User: The target is an AraC family transcriptional regulator from Paenibacillus.

Target sequence: MNLDYRERIDKVIAYIEEHSSQPLKLDTLAEISHFSKFHFSRIFTAMVGVTPMAFVNRKRIQHSLVLLTETNKTILEVAGQSGFESVSVFNAHFKRYYGCTPGR

Starting minibinder sequence: SLEGMSPEEREEYLRNAWIETLKEREKALSDIIENVSFAKEMAGGKMVEEYNAQLKLLRKFKAKASAKIEELKAQ

Predicted complex (target, then binder):
Amino acid sequence: MNLDYRERIDKVIAYIEEHSSQPLKLDTLAEISHFSKFHFSRIFTAMVGVTPMAFVNRKRIQHSLVLLTETNKTILEVAGQSGFESVSVFNAHFKRYYGCTPGR
Amino acid sequence: SLEGMSPEEREEYLRNAWIETLKEREKALSDIIENVSFAKEMAGGKMVEEYNAQLKLLRKFKAKASAKIEELKAQ
Repeated sequence: MNLDYRERIDKVIAYIEEHSSQPLKLDTLAEISHFSKFHFSRIFTAMVGVTPMAFVNRKRIQHSLVLLTETNKTILEVAGQSGFESVSVFNAHFKRYYGCTPGR
Repeated sequence: SLEGMSPEEREEYLRNAWIETLKEREKALSDIIENVSFAKEMAGGKMVEEYNAQLKLLRKFKAKASAKIEELKAQ
């Protein structure tokens, strides 16, 4: 694996980890990597093992655990503050990643 | 409803509601841990390391939920 490619992808990973709860566009991630849009997703997936947006959503779900266990926020508030557009989308990703939803 | 309660009764009601919410979330985390543990048993090679990392994180949050429940009960 090219060391320069690793450094570029590591910068994207760090950016996602810091900003996952905010709106993130694939174009923005590609720009941070200095790869073209056509190559970025392929290179990221080859090096990381999941697509860029799947990685973003994984980080959002992990962040939701903080909110669910450390606050009295509703599922609606948790979904929005984790960066999801709706409870329905949040529940689908949570179930996909963990096998069940966060509440009964 | 909260409207017929003294301030002290309202505080107790909300604390108990939070405890029940956390109990539901703790149960969900237990179910998740079981699902990931099963997936780990069915997996081989490097997937085992990823599942172990997931389990470590999940167990940490379950412990935090349990600790918060006990903190609220002590109030």

Model: All structures and outcomes here are computed predictions, with no binding measured.

User: Gln54Asp+Lys64Glu in the binder would impair predicted recognition of the target. True?

Model: True, recognition is predicted to suffer. Both replacements make helix 2 more negative, but neither the starting design nor this variant has a reliable placement on the target, so contacts cannot explain the loss. The starting design remains the parent, the best design so far.

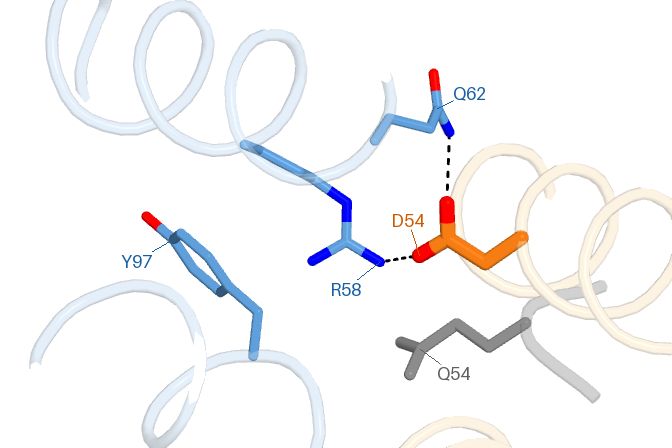
Gln54Asp near target Arg58, Gln62 and Tyr97, with the old side chain gray, the new one orange and target residues blue. The close-ups each come from a single predicted structure, whose polar contacts are dashed; only those that persist from model to model count as bonds in the text.

User: Any binding benefit from Trp18Tyr?

Model: None, it's a predicted liability. This helix 1 position stays aromatic, with a smaller ring system and a hydroxyl. The binder's placement is uncertain before and after, leaving the cause open.

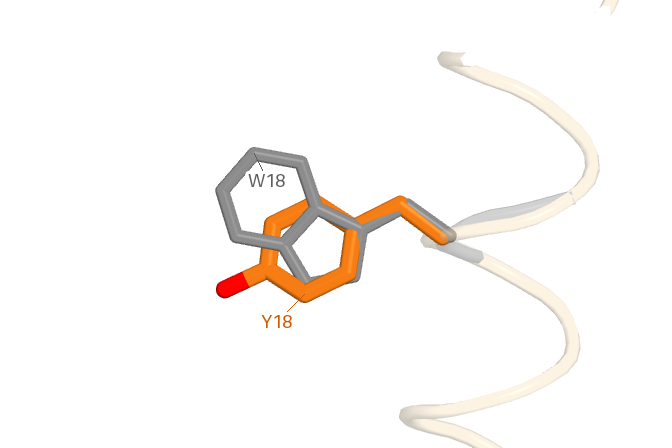
Trp18Tyr, with the old binder laid onto the new pose and no target residue close enough to draw.

User: What is the expected binding outcome of Glu24Tyr+Ala28Glu?

Model: Probably diminished binding. The pair adds an aromatic ring and shifts a negative charge one turn along helix 1. There are no trustworthy contacts to interpret, and neither replacement can be blamed alone.

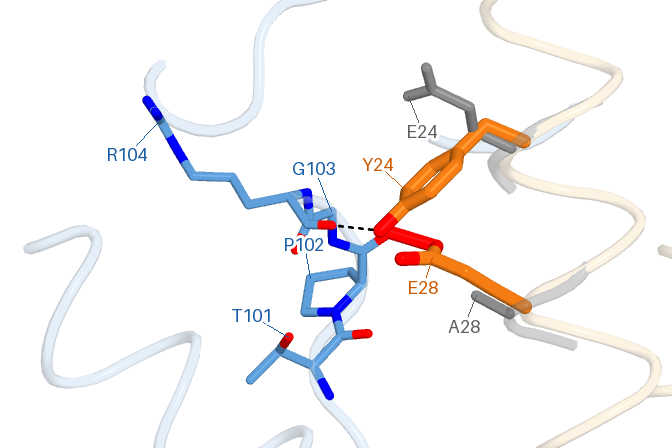
Glu24Tyr+Ala28Glu near target Thr101, Pro102, Gly103 and Arg104.

User: Ile32Leu would weaken recognition in the model. True?

Model: True, modelled recognition weakens. Leucine keeps this helix 1 site hydrophobic and only moves the side chain's branch point. With neither design docking convincingly, why that matters is unclear.

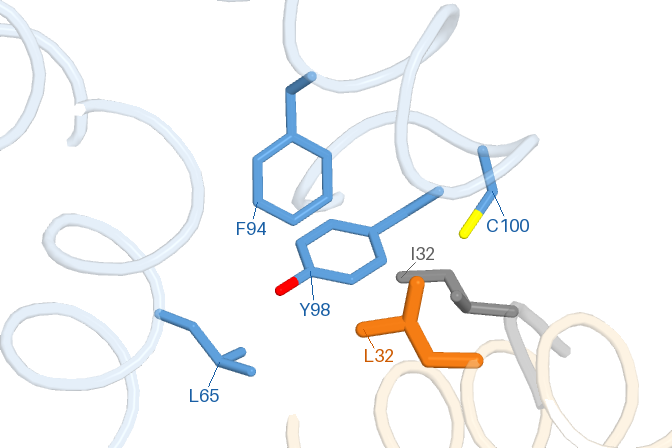
Ile32Leu near target Leu65, Phe94, Tyr98 and Cys100.

User: Does Gln54Ile bring any binding benefit?

Model: No, it is predicted to hurt. A polar amide on helix 2 becomes a branched hydrocarbon whose side chain cannot form hydrogen bonds, but the unresolved pose reveals no specific lost contact.

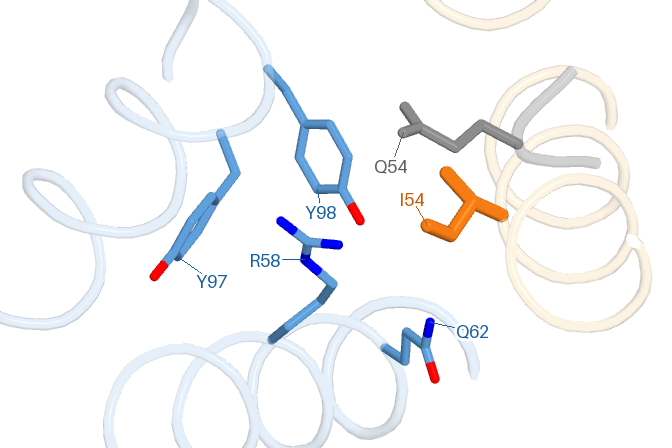
Gln54Ile near target Arg58, Gln62, Tyr97 and Tyr98.

User: What should I expect from Arg25Ile?

Model: Binding is expected to drop. Helix 1 gives up a long, positively charged hydrogen bond donor for a shorter nonpolar group. Neither residue can be assigned target partners in these uncertain complexes.

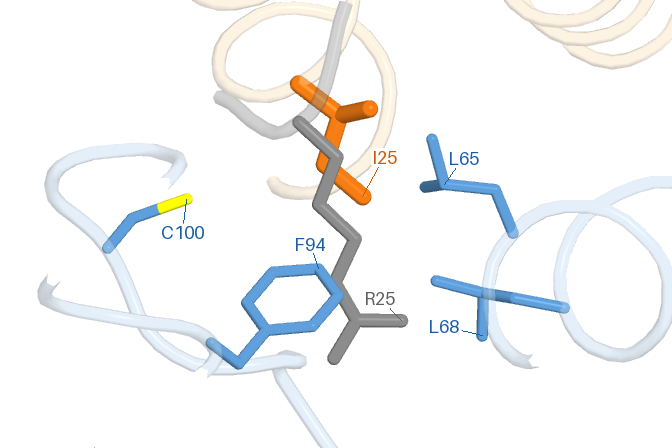
Arg25Ile near target Leu65, Leu68, Phe94 and Cys100, with the old binder laid onto the new pose.

User: Arg25His would impair predicted recognition. Is that so?

Model: It is, the prediction worsens. Histidine is polar, but shorter than arginine and mostly neutral. Both replacements here sacrifice reach and charge, which may matter, though no dependable contacts confirm it.

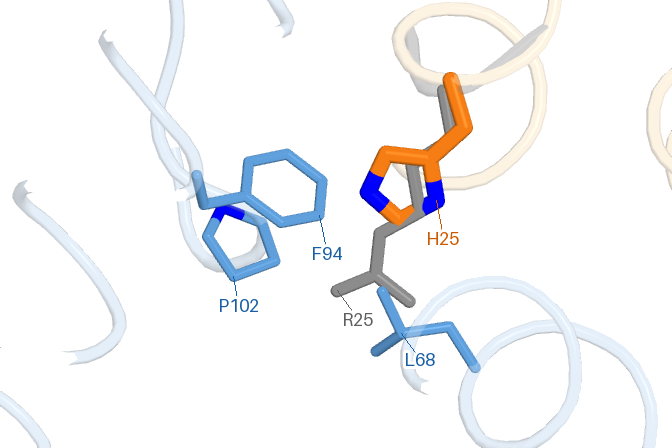
Arg25His near target Leu68, Phe94 and Pro102, with the old binder laid onto the new pose.

User: Any gain in binding from Asn35Gln?

Model: None, it's a computed setback. The amide on helix 1 extends by one carbon, and the docking stays too ambiguous to say why that hurts. The starting design is still the parent.

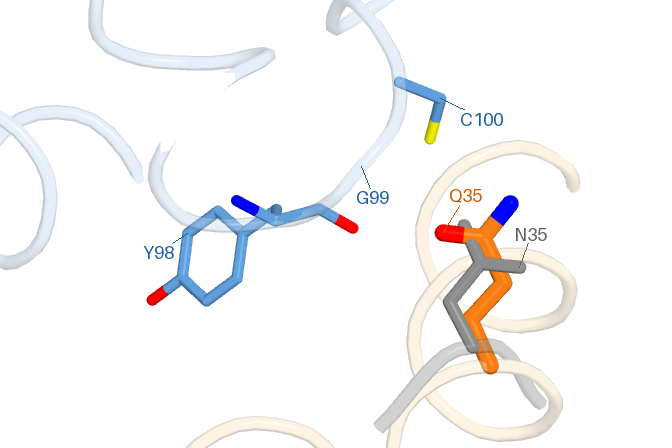
Asn35Gln near target Tyr98, Gly99 and Cys100.

User: What is the expected binding outcome of Leu57Thr?

Model: Greatly improved binding is predicted, and this variant becomes the parent. The binder now takes a well-defined position, yet Thr57 on helix 2 only grazes target Leu65, too little to explain the gain. A smaller, more polar side chain may let the surrounding surface settle against the target.

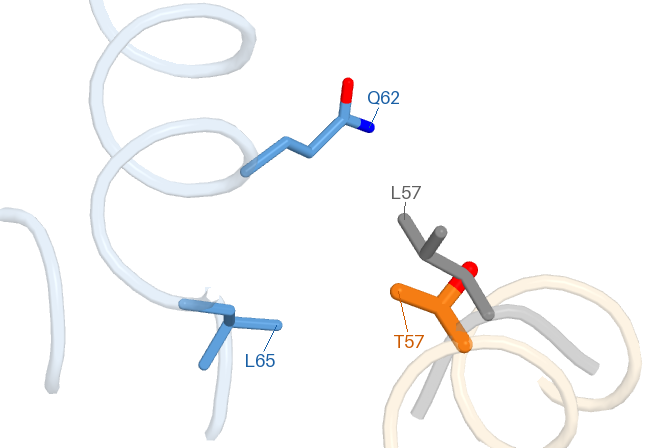
Leu57Thr near target Gln62 and Leu65.

User: On this parent, Ile32Ser+Gln54Phe would impair modelled recognition. True?

Model: True, and the predicted loss is large. In the parent, binder Ile32 nestles against target Phe94, Tyr98 and Cys100, while binder Gln54 rests on target Tyr97 and Tyr98. The variant has no settled placement. Serine may cover that hydrophobic patch poorly, and phenylalanine may crowd the tyrosines, but their effects cannot be separated.

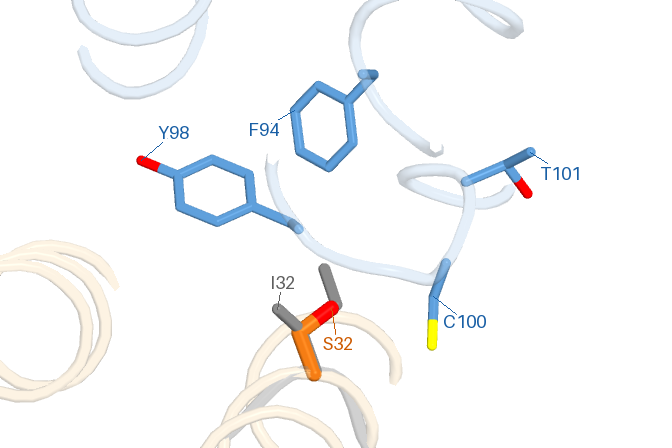
Ile32Ser laid onto the parent's pose, near target Phe94, Tyr98, Cys100 and Thr101.

User: Any binding benefit from Asn35His?

Model: Yes, a predicted benefit, so it joins Leu57Thr in the parent. Binder Asn35 hydrogen bonds to the backbone of target Tyr98 and touches Cys100. Histidine gives up that bond and lies against target Gly99 and Cys100. Its flat ring may fit this loop better than the amide of asparagine or glutamine.

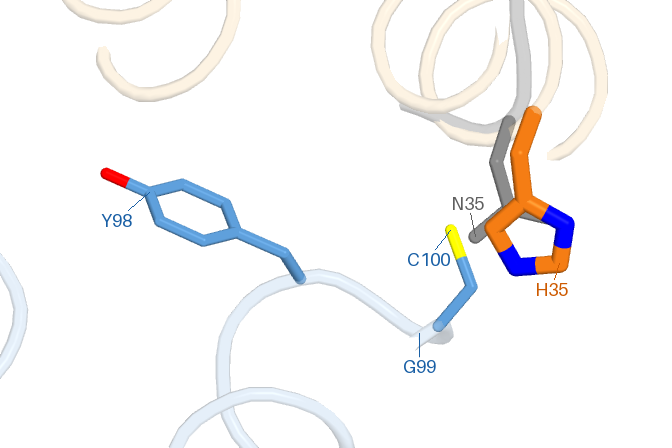
Asn35His near target Tyr98, Gly99 and Cys100.

User: How is binding expected to respond to Trp18Leu+Lys64Ala?

Model: It is predicted to fall sharply. The parent's Trp18 leans on target Thr71 and Asn72 and hydrogen bonds to the Thr71 backbone, while binder Lys64 forms a salt bridge with target Glu70. The variant lacks both ring and charge and no longer docks reliably. Either loss could be responsible.

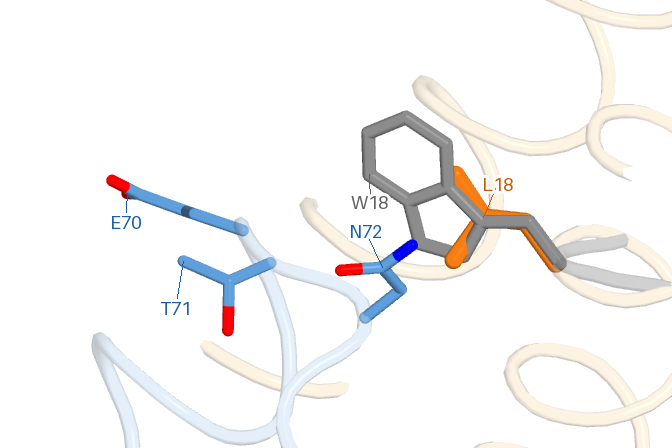
Trp18Leu laid onto the parent's pose, near target Glu70, Thr71 and Asn72.

User: Trp18Thr+Gln54Asn would harm predicted recognition. True?

Model: True, severe harm is predicted, and the pose becomes uncertain. Threonine probably cannot cover target Thr71 and Asn72 as tryptophan does. Binder Gln54 hydrogen bonds to the backbone of target Tyr97 and contacts Tyr98, which the shorter asparagine may struggle to reach. The pair isolates neither effect.

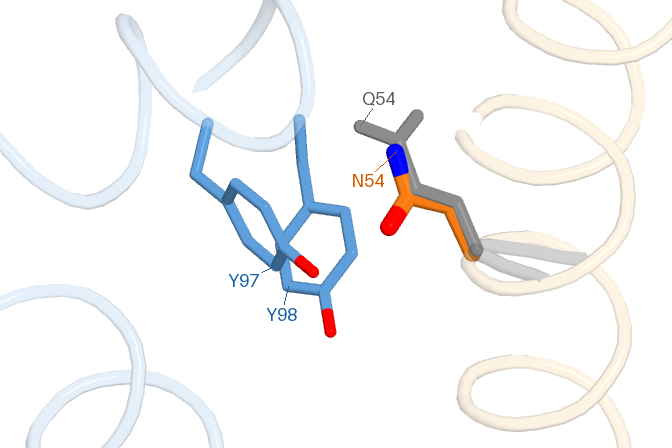
Gln54Asn laid onto the parent's pose, near target Tyr97 and Tyr98.

User: Does binding benefit from Gln54Trp?

Model: No, it's a major predicted liability. Glutamine's contacts with target Tyr97 and Tyr98 give way to an ill-defined interface. Every variant altering binder position 54 has fared worse, suggesting that a slender amide of glutamine's length suits the space beside these tyrosines.

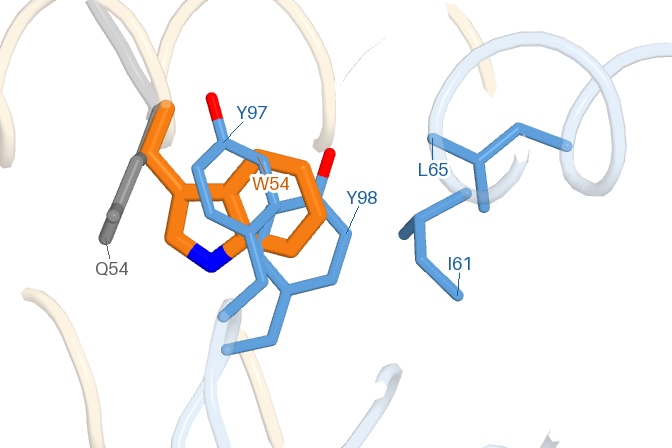
Gln54Trp laid onto the parent's pose, near target Ile61, Leu65, Tyr97 and Tyr98.

User: What is the expected binding outcome of Ala65Arg?

Model: Much weaker binding is expected. Binder Ala65, on helix 2, sits against target Thr69, whereas the variant finds no clear placement. A long, charged side chain probably overfills a spot that accommodates a methyl group.

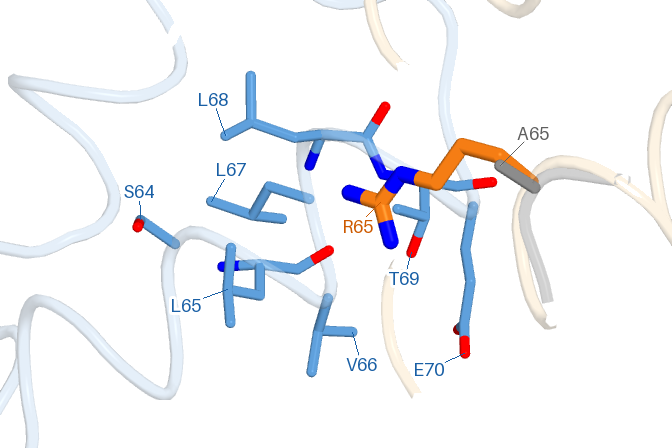
Ala65Arg laid onto the parent's pose, near target Ser64 through Glu70.

User: Trp18Phe+Tyr51Lys would impair modelled recognition. True?

Model: Not true; recognition is predicted to improve, and both replacements enter the parent. Binder Phe18 loses tryptophan's backbone hydrogen bond but keeps its packing against target Thr71 and Asn72, and binder Thr21 gains a hydrogen bond to target Asn72. Binder position 51, on helix 2, has no lasting target contact either way. Tryptophan's bond appears dispensable, but neither replacement earns sole credit, and the earlier tyrosine variant cautions against assuming any aromatic will do.

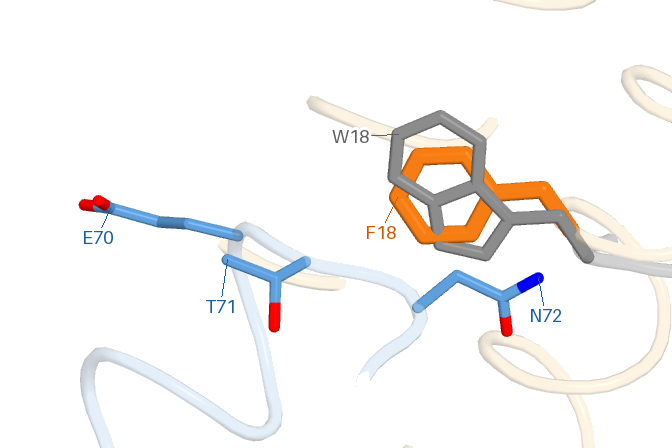
Trp18Phe near target Glu70, Thr71 and Asn72.

User: Any binding benefit from Glu26Lys?

Model: Essentially no predicted benefit and no harm, so the parent stays. Neither side chain at this helix 1 position consistently meets the target, which may be why reversing the charge is tolerated.

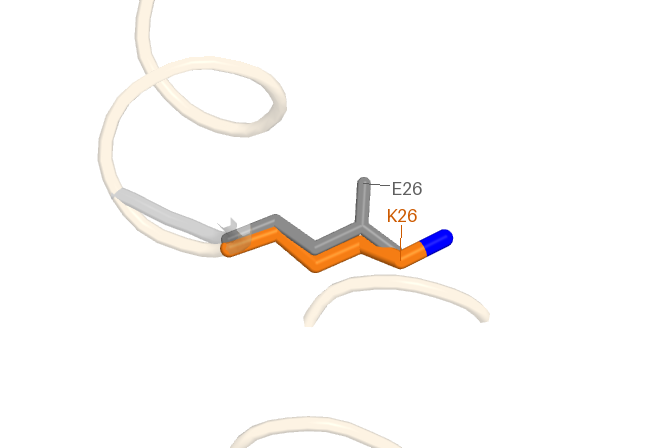
Glu26Lys, with no target residue close enough to draw.

User: What is Met47Lys expected to do to binding?

Model: A steep decline is predicted, and the parent is kept. Neither methionine nor lysine at this helix 2 site holds a target contact, so contacts don't explain it. Methionine might support the binder's own fold in a way a charged residue cannot.

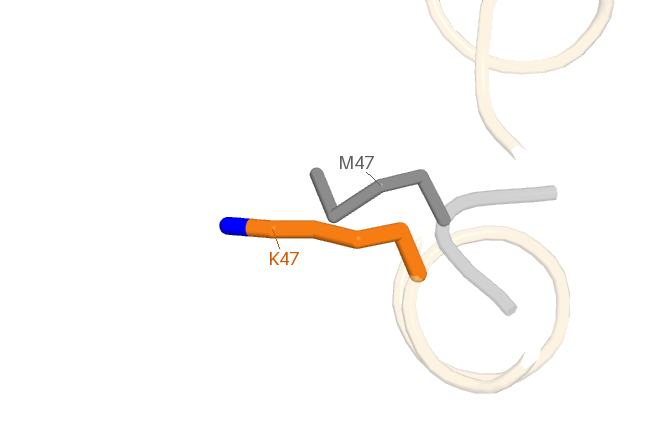
Met47Lys, with no target residue near enough to show.

User: Which design is best overall?

Model: The one carrying Trp18Phe+Asn35His+Tyr51Lys+Leu57Thr, with a confidently modelled interface and far better predicted binding than the start.

Final sequence: SLEGMSPEEREEYLRNAFIETLKEREKALSDIIEHVSFAKEMAGGKMVEEKNAQLKTLRKFKAKASAKIEELKAQ

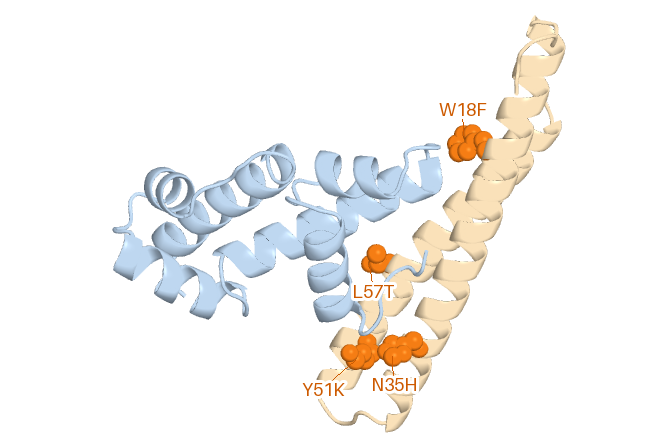
The final complex, target pale blue and binder pale orange, with side chains that differ from the start as orange spheres.

User: What does this target want from a binder?

Model: The predictions favor hydrophobic packing bordered by polar contacts. On helix 1, Ile32 covers target Phe94, Tyr98, Cys100 and Pro102, while binder His35 lies along target Gly99 and Cys100 and hydrogen bonds to the Gly99 backbone. Binder Phe18 supplies a ring for target Thr71 and Asn72, Thr21 a hydrogen bond to target Asn72, and Leu22 nonpolar contact with target Thr69. The binder's long Arg25 donates hydrogen bonds to the target backbone at Leu68, Thr71 and Lys73.

On helix 2, they favor Gln54's amide at the backbone of target Tyr97, hydrophobic Leu58 against target Tyr98, and aromatic Phe61 over target Leu65, Val66 and Thr69. The binder's positive Lys64 pairs with target Glu70, and its small Ala65 fits against target Thr69. Threonine is strongly preferred to leucine at binder position 57, despite little direct contact.

The predictions argue against replacing binder Gln54, shortening Arg25, adding bulk at Ala65 or putting lysine at Met47. Less certainly, since the evidence comes from paired replacements, they disfavor a small polar residue at binder position 32, losing the ring at 18 and removing the positive charge at 64.